Nanobody mutations against acyl carrier protein

The target is acyl carrier protein from Enterobacterales: MKTPQLADIIALLAETGDQDDSLQAELTVEDADKSLEELGFDSLALFNFAIMVEKEFGVHLSFDDLMNYRTISSLSDAIQHLFINRSEG

The starting nanobody, numbered sequentially along its chain: QVQLQESGGGLVQAGGSLRLSCAASGRTRGIVLMGWFRQAPGKEREFVATINRVDNGIYYTDSVKGRFTISRDNAKNTVYLQMNSLKPDDTAVYYCAAARLSLGGISYPESYDYWGQGTQVTVSS

Predicted starting complex, target first:
């Protein structure tokens, strides 16, 4: 499995928002530097996102990770870093 | 939980044009790729074009570059394939396909999670 790209992470985050109706607009790379709160993601949505990240990419996002990484771009960088350093490698 | 419906196929003379549409419904916000494959009788399904809706990357197979244009309408959750300068070799069933993730590569049918039923394009000489 190749490293998740920013577009994949945005789509997975958008899928989370679609399920709980919190997201009003389509997410694209133009949203990468906006805060997750500005985009409408609350703690429950981000916790559900972390579950989906583990399911799809095999990467564990801790609660502290979610508190530290407050933009899509910073969260994406963290996920990619954790993916590269997971037990495969 | 995503349904794809193609339209716009038909019979056209060589050199003519057609525009295919693919409307997506259901939980579509998690879709990264939407695109087109085609299958001629006796041949394997082949990649035609795809668009990454998140970063707007657009990709074509070599044989259609300059003749086909893929585009999308965000408001309608619809992807289009404008096919110009059609040749008899373009005759095929055209399938819309969508992928949740781009991890498996853009030109492989296995990378796509959702498929339409197909629309016939016939180009007469």
């Amino acid at each position: 499995m190749k490293t998740p790209q920013l577009a994949d992470i945005i789509a997975l985050l958008a899928e989370t928002g679609d399920q709980d109706d919190s997201l009003q607009a389509e997410l694209t790379v133009e949203d990468a530097d906006k805060s997750l709160e500005e985009l409408g993601f609350d703690s429950l949505a981000l916790f559900n996102f972390a579950i989906m990240v583990e399911k799809e990419f095999g990467v564990h996002l801790s609660f502290d990770d979610l508190m530290n990484y407050r933009t899509i771009s910073s969260l994406s960088d963290a996920i990619q870093h954790l993916f590269i350093n997971r037990s495969e490698g | 939980q995503v349904q794809l419906q193609e339209s716009g196929g038909g019979l056209v003379q060589a050199g003519g044009s057609l525009r295919l549409s693919c409307a997506a419904s259901g939980r579509t916000r998690g879709i990264v790729l939407m695109g087109w494959f085609r299958q001629a009788p006796g041949k394997e399904r082949e990649f035609v074009a795809t668009i990454n809706r998140v970063d707007n990357g657009i990709y074509y197979t070599d044989s259609v570059k300059g003749r086909f244009t893929i585009s999308r309408d965000n408001a309608k959750n619809t992807v289009y394939l404008q096919m110009n300068s059609l040749k008899p070799d373009d005759t095929a069933v055209y399938y819309c396909a969508a992928a949740r993730l781009s991890l498996g590569g853009i030109s492989y049918p296995e990378s796509y999670d959702y498929w339409g039923q197909g629309t016939q394009v016939t180009v007469s000489s």

All structures here are computed models, and the binding outcomes are predictions drawn from them, not measurements.

1. R29I+G30D changes CDR1, where Arg29 rests on target Ala14 and Asp18 and hydrogen-bonds to Leu23's backbone, while Gly30 grazes target Ala11 and Glu15. Computed binding drops sharply. No reliable pose emerges, plausibly because the loop becomes more negative beside an acidic surface.

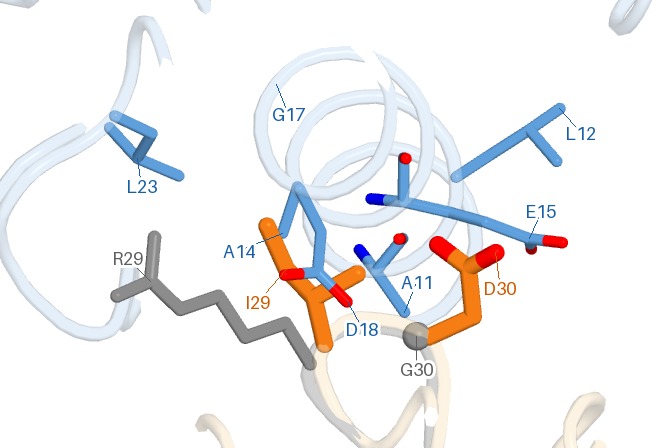
R29I+G30D overlaid on the earlier pose near target Glu15 and Asp18, with old side chains gray, new ones orange and target residues blue. Each close-up shows one of several predicted models, with close polar atoms joined by dashes; the text follows the consensus of the predictions, so the two can differ.

2. Next is N52A+R53Y+S102I+L103F. Binder Asn52 brushes target Ala7, Arg53 salt-bridges target Glu26, Ser102 hydrogen-bonds to target Asp8, and Leu103 lies against target Met1 and Phe57. The candidate is predicted to bind far worse. Its placement is uncertain, and losing two polar anchors may explain why.

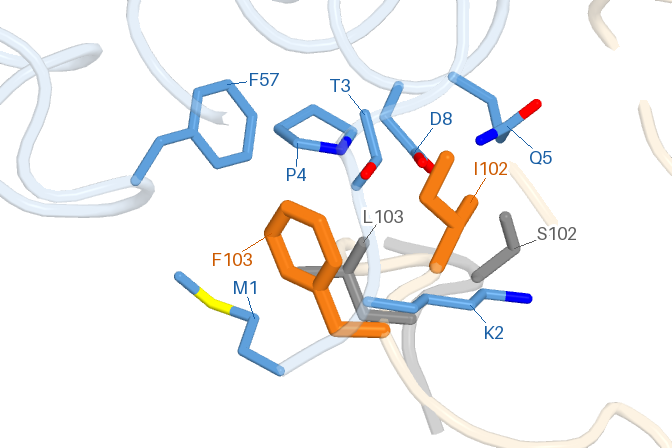
L103F+S102I overlaid on the earlier pose near target Met1, Asp8 and Phe57.

3. N52F+L103E replaces the binder residues beside target Ala7 and against target Met1 and Phe57. By the model, binding is much less likely. There is no dependable pose; a carboxylate probably suits that hydrophobic patch poorly, though binder Phe52 could also crowd the interface.

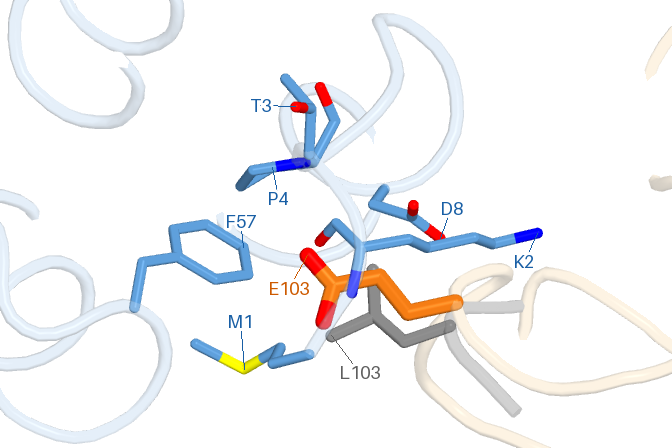
L103E overlaid on the earlier pose near target Met1 and Phe57.

4. T28Y+R29K+G30A+D55L alters binder Arg29, on target Ala14 and Asp18, plus three residues with only glancing contacts. Computed binding goes down. Lysine keeps the charge, but without a trustworthy pose the cause is unclear.

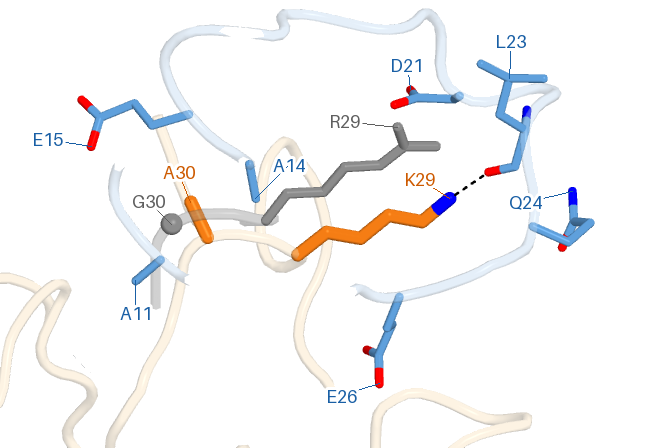
R29K+G30A near target Ala14, Glu15 and Leu23.

5. R53H alone replaces the CDR2 arginine that pairs with target Glu26 and hydrogen-bonds to target Leu27's backbone. It is predicted to bind worse. The pose is unresolved; histidine, shorter and mostly neutral, probably cannot reproduce those interactions.

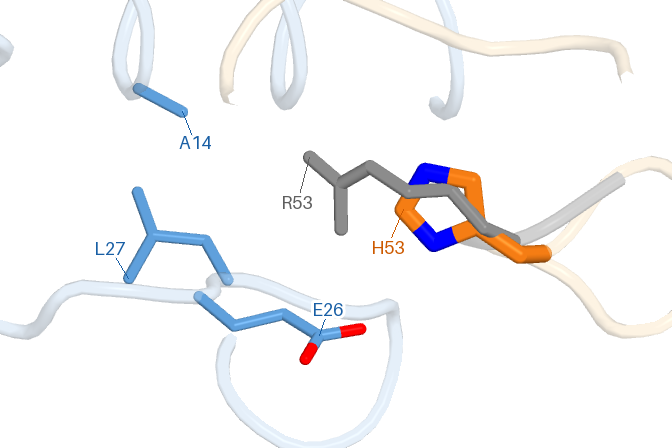
R53H near target Glu26 and Leu27.

6. V32G+R100E+S102A+L103W changes binder contacts with target Ala7, Asp8, Met1 and Phe57, along with Arg100's salt bridges to target Glu15 and Glu56. Computed binding falls steeply. No convincing complex forms, and charge reversal beside two carboxylates is one likely contributor.

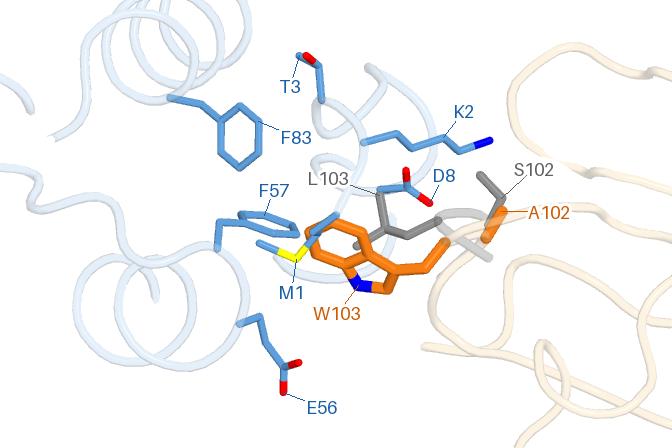
L103W+S102A overlaid on the earlier pose near target Met1, Asp8 and Phe57.

7. R53S puts a small polar residue where arginine reaches target Glu26 and Leu27. The model rates it less likely to bind. Its contacts are uncertain, but serine presumably falls short of both partners.

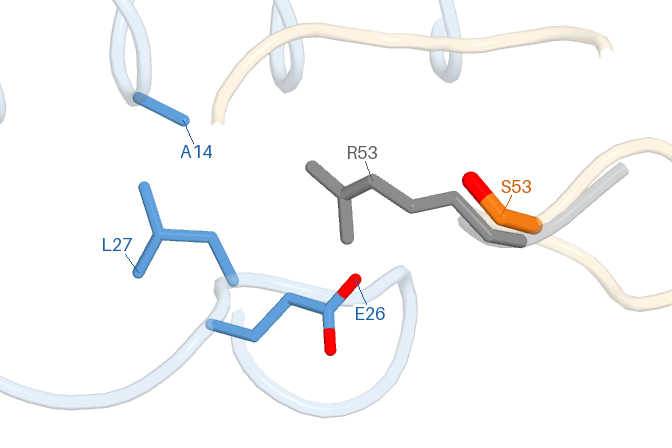
R53S near target Glu26 and Leu27.

8. I58L+I106E+S111G changes three binder residues with no steady target contact. Computed binding goes up, making this the running best. Binder Glu106 now salt-bridges target Lys2, and binder Leu101 gains contact with target Glu56. The new charge pair is the likeliest cause, although it is not tested alone.

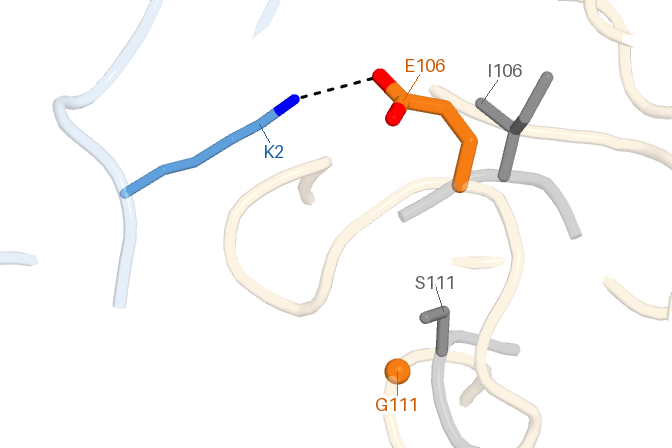
I106E+S111G with target Lys2.

9. In R29Q+V32K+L103F, the outgoing Arg29 salt-bridges target Asp18, Val32 touches target Ala7, and Leu103 sits against target Met1, Pro4 and Phe57. Predicted binding is far worse. No pose is reliable; a lost charge pair and disturbed nonpolar packing could both matter.

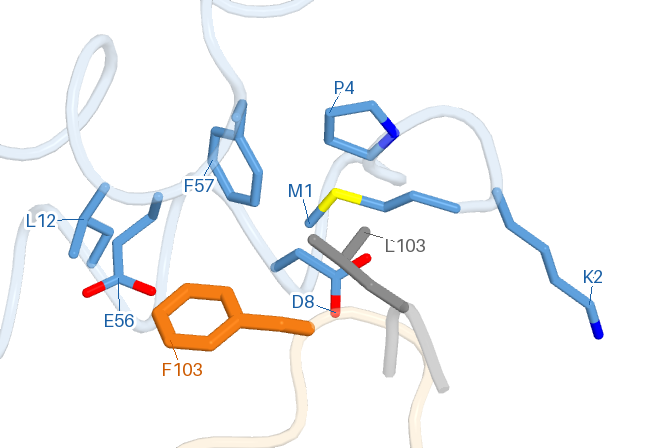
L103F near target Met1, Pro4 and Phe57.

10. G30S+N56G+L101S changes the binder's lightly engaged Gly30, noncontacting Asn56, and Leu101, which covers target Asp8, Leu12 and Glu56. This candidate is predicted to bind worse. Ser30 gains contact with target Glu15, but Ser101 only skims target Asp8, suggesting that leucine's bulk is missed.

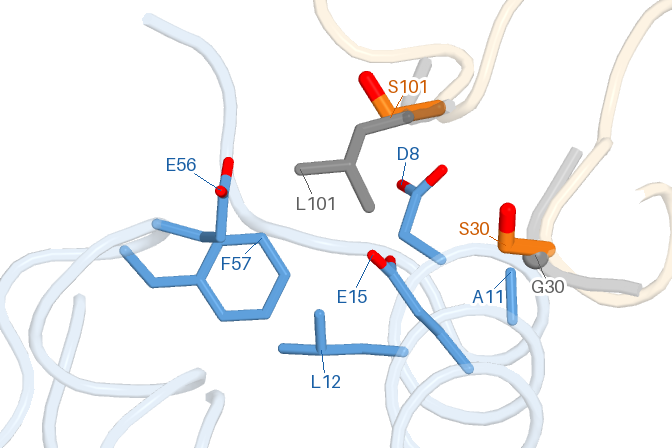
L101S+G30S near target Asp8, Leu12 and Glu15.

11. R53A+Y108N removes the arginine paired with target Glu26 and a tyrosine without steady contacts. By the model, it is more likely to bind, and both mutations carry forward. Neither new residue holds the target, and binder Val54 loses contact with target Thr28, so the contacts do not explain the gain.

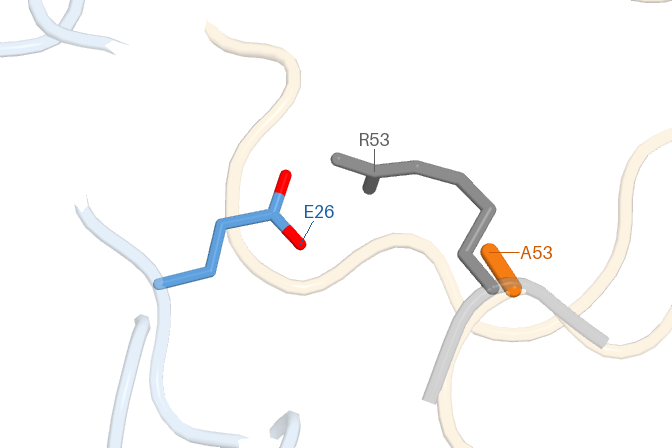
R53A with target Glu26.

12. R29M+G30A+D55Y+G105M replaces four binder residues that now only graze the target, around its Ala14, Glu15, Ala7 and Lys2. Computed binding goes far down. Tyr55 reaches target Leu6, Ala7 and Val29, and Met105 meets target Lys2, but the pose shifts. Binder Val32 leaves target Ala7 and binder Leu103 leaves target Pro4, so the new contacts may displace better ones.

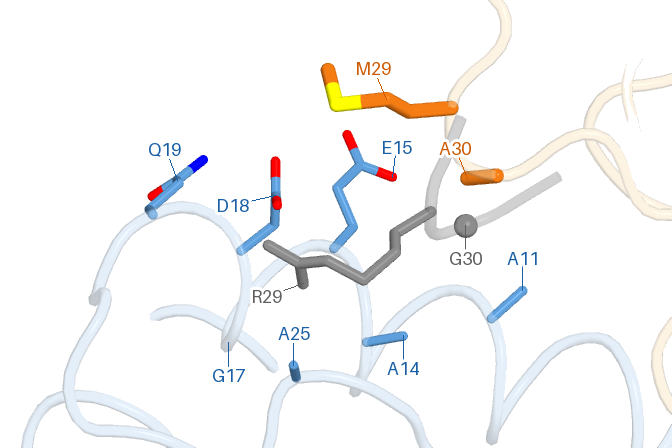
R29M+G30A near target Ala14, Glu15 and Asp18.

13. V32L lengthens the CDR1 side chain resting on target Ala7. It is predicted to bind better and becomes the running best. Leu32 spans target Ala7, Asp8 and Ala11, while binder Val54 regains contact with target Thr28 and a backbone hydrogen bond with target Val29. Leucine apparently fills the space above the helix's small alanines.

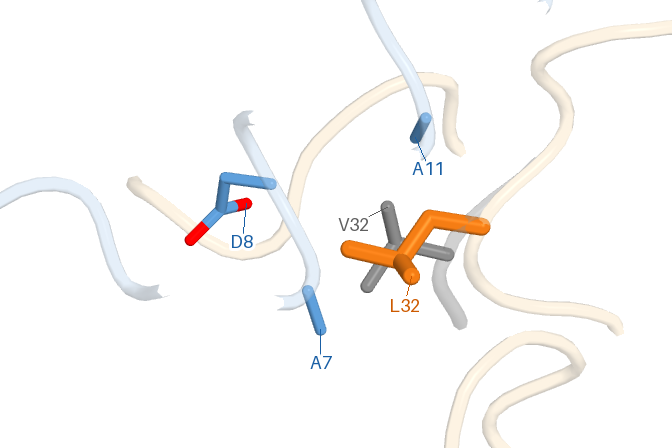
V32L near target Ala7, Asp8 and Ala11.

14. L32V+N56G+E106Y+G111S shortens that leucine, replaces the glutamate paired with target Lys2, and changes two noncontacting positions. The model makes binding much less likely. Val32 reaches only target Ala7 and Tyr106 has no steady partner, losses that probably add up.

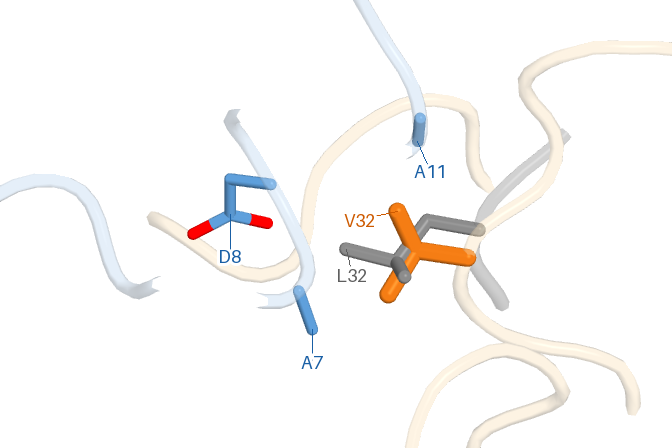
L32V near target Ala7, Asp8 and Ala11.

15. M34V+A53R+N56G+P109A changes binder Ala53, which barely reaches target Glu26, and three residues without steady contacts. Computed binding rises, and all four are kept. Arg53 hydrogen-bonds to target Leu27's backbone, and binder Arg29 adds hydrogen bonds to target Gly17 and Asp18. The restored arginine may help, as may altered loop shapes.

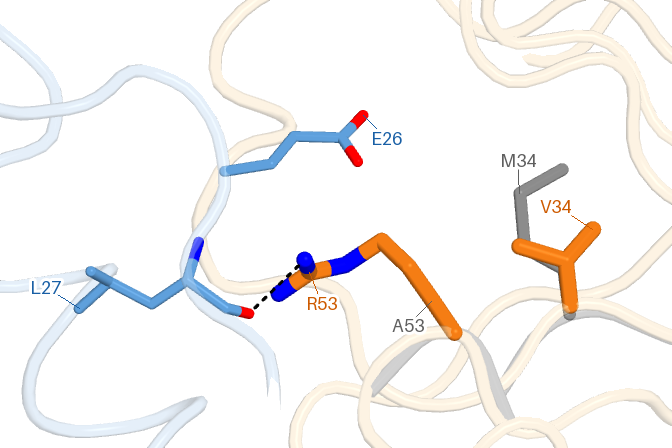
A53R+M34V with target Glu26 and Leu27.

16. R29Y+R53D+L101Y involves all three loops. Arg29 lies on target Ala14, Asp18 and Ala25, Arg53 bonds to target Leu27, and Leu101 contacts target Asp8, Glu56 and Phe57. The candidate is predicted to bind much worse. It has no settled pose; repulsion between binder Asp53 and target Glu26 is one possible reason.

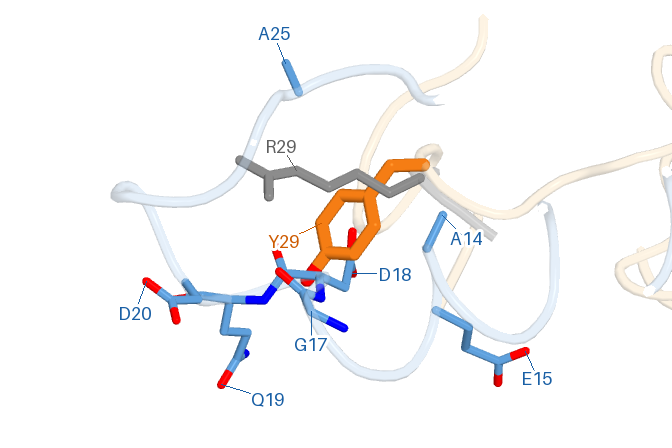
R29Y overlaid on the earlier pose near target Ala14, Asp18 and Ala25.

17. R29D+N52F+R53E+S102D replaces the same two arginines, Asn52 beside target Ala7, and Ser102, which hydrogen-bonds to target Lys2 and Asp8. Computed binding plunges. Placement is unreliable, probably because three new carboxylates would face target Asp18, Glu26 and Asp8.

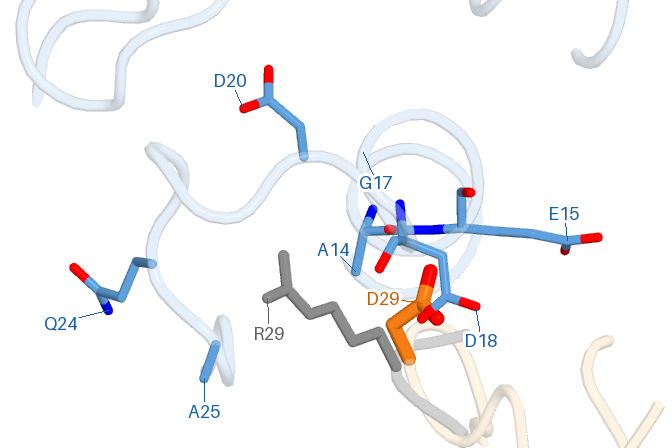
R29D overlaid on the earlier pose near target Glu15, Asp18 and Asp20.

18. R29Y alone replaces the arginine that covers target Ala14, Asp18 and Ala25 and bonds to the target backbone at Gly17 and Asp20. Binding is more likely by the model, giving a new running best. Tyr29 extends the packing to target Leu23 and Glu26. Binder Arg27 gains a salt bridge with target Asp21, and both it and binder Thr28 hydrogen-bond to target Asp18. The ring seems to seat CDR1 better, so candidate 16's drop points to its other mutations.

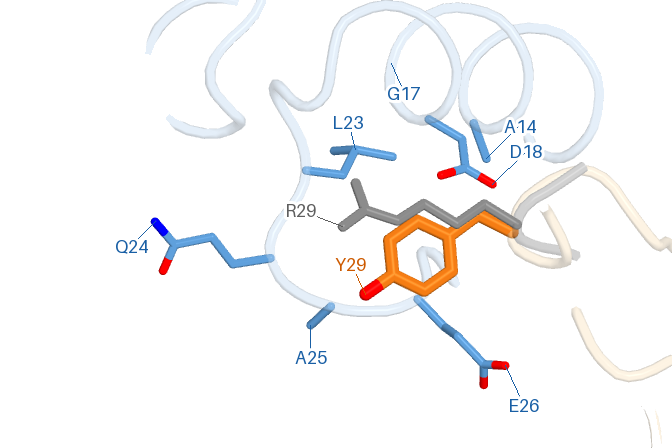
R29Y near target Ala14, Leu23, Ala25 and Glu26.

19. Y29D+R100Y+S102T replaces that ring, the arginine bridging target Glu15 and Glu56, and the serine bonded to target Lys2 and Asp8. It is predicted to bind far worse. No credible pose remains, plausibly because CDR1 and CDR3 lose anchors together.

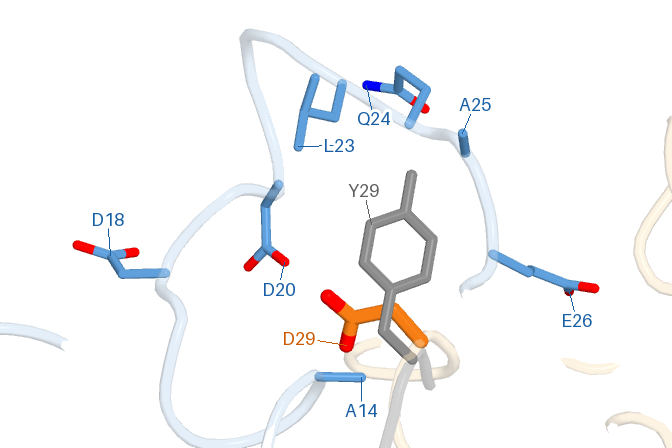
Y29D near target Ala14, Asp18 and Glu26.

The overall best is candidate 18, predicted to bind far better than the start, with a confidently modelled interface. It carries R29Y+V32L+M34V+N56G+I58L+I106E+Y108N+P109A+S111G.

Its sequence: QVQLQESGGGLVQAGGSLRLSCAASGRTYGILLVGWFRQAPGKEREFVATINRVDGGLYYTDSVKGRFTISRDNAKNTVYLQMNSLKPDDTAVYYCAAARLSLGGESNAEGYDYWGQGTQVTVSS

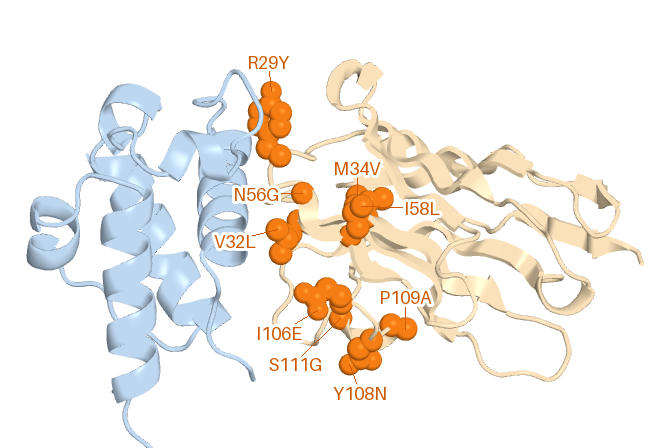
The final complex, with the target pale blue, the binder pale orange and side chains that differ from the start as orange spheres.

The predictions favor a binder that covers this acidic target's nonpolar patches and matches its charges locally. The clearest evidence, from single mutations, supports tyrosine at binder position 29, over target Ala14, Leu23 and Ala25, and leucine at 32, over target Ala7 and Ala11. Arginine at 53 beats histidine and serine, although alanine appears in one improved combination.

In CDR3, on evidence from combined mutations, the predictions favor Arg100 between target Glu15 and Glu56, leucines at 101 and 103 around target Phe57, a small hydrogen-bonding Ser102 at target Asp8, and Glu106 opposite target Lys2. Binder Arg27, Val54 and framework Arg72 also carry the modelled interface but are never varied.

The predictions argue against acidic residues at binder positions 29, 30, 53, 100, 102 and 103, aromatic replacements for the CDR3 leucines, and shrinking Leu101. Each appears only alongside other mutations, so its individual cost is uncertain. The one added carboxylate that is kept has a target lysine to pair with.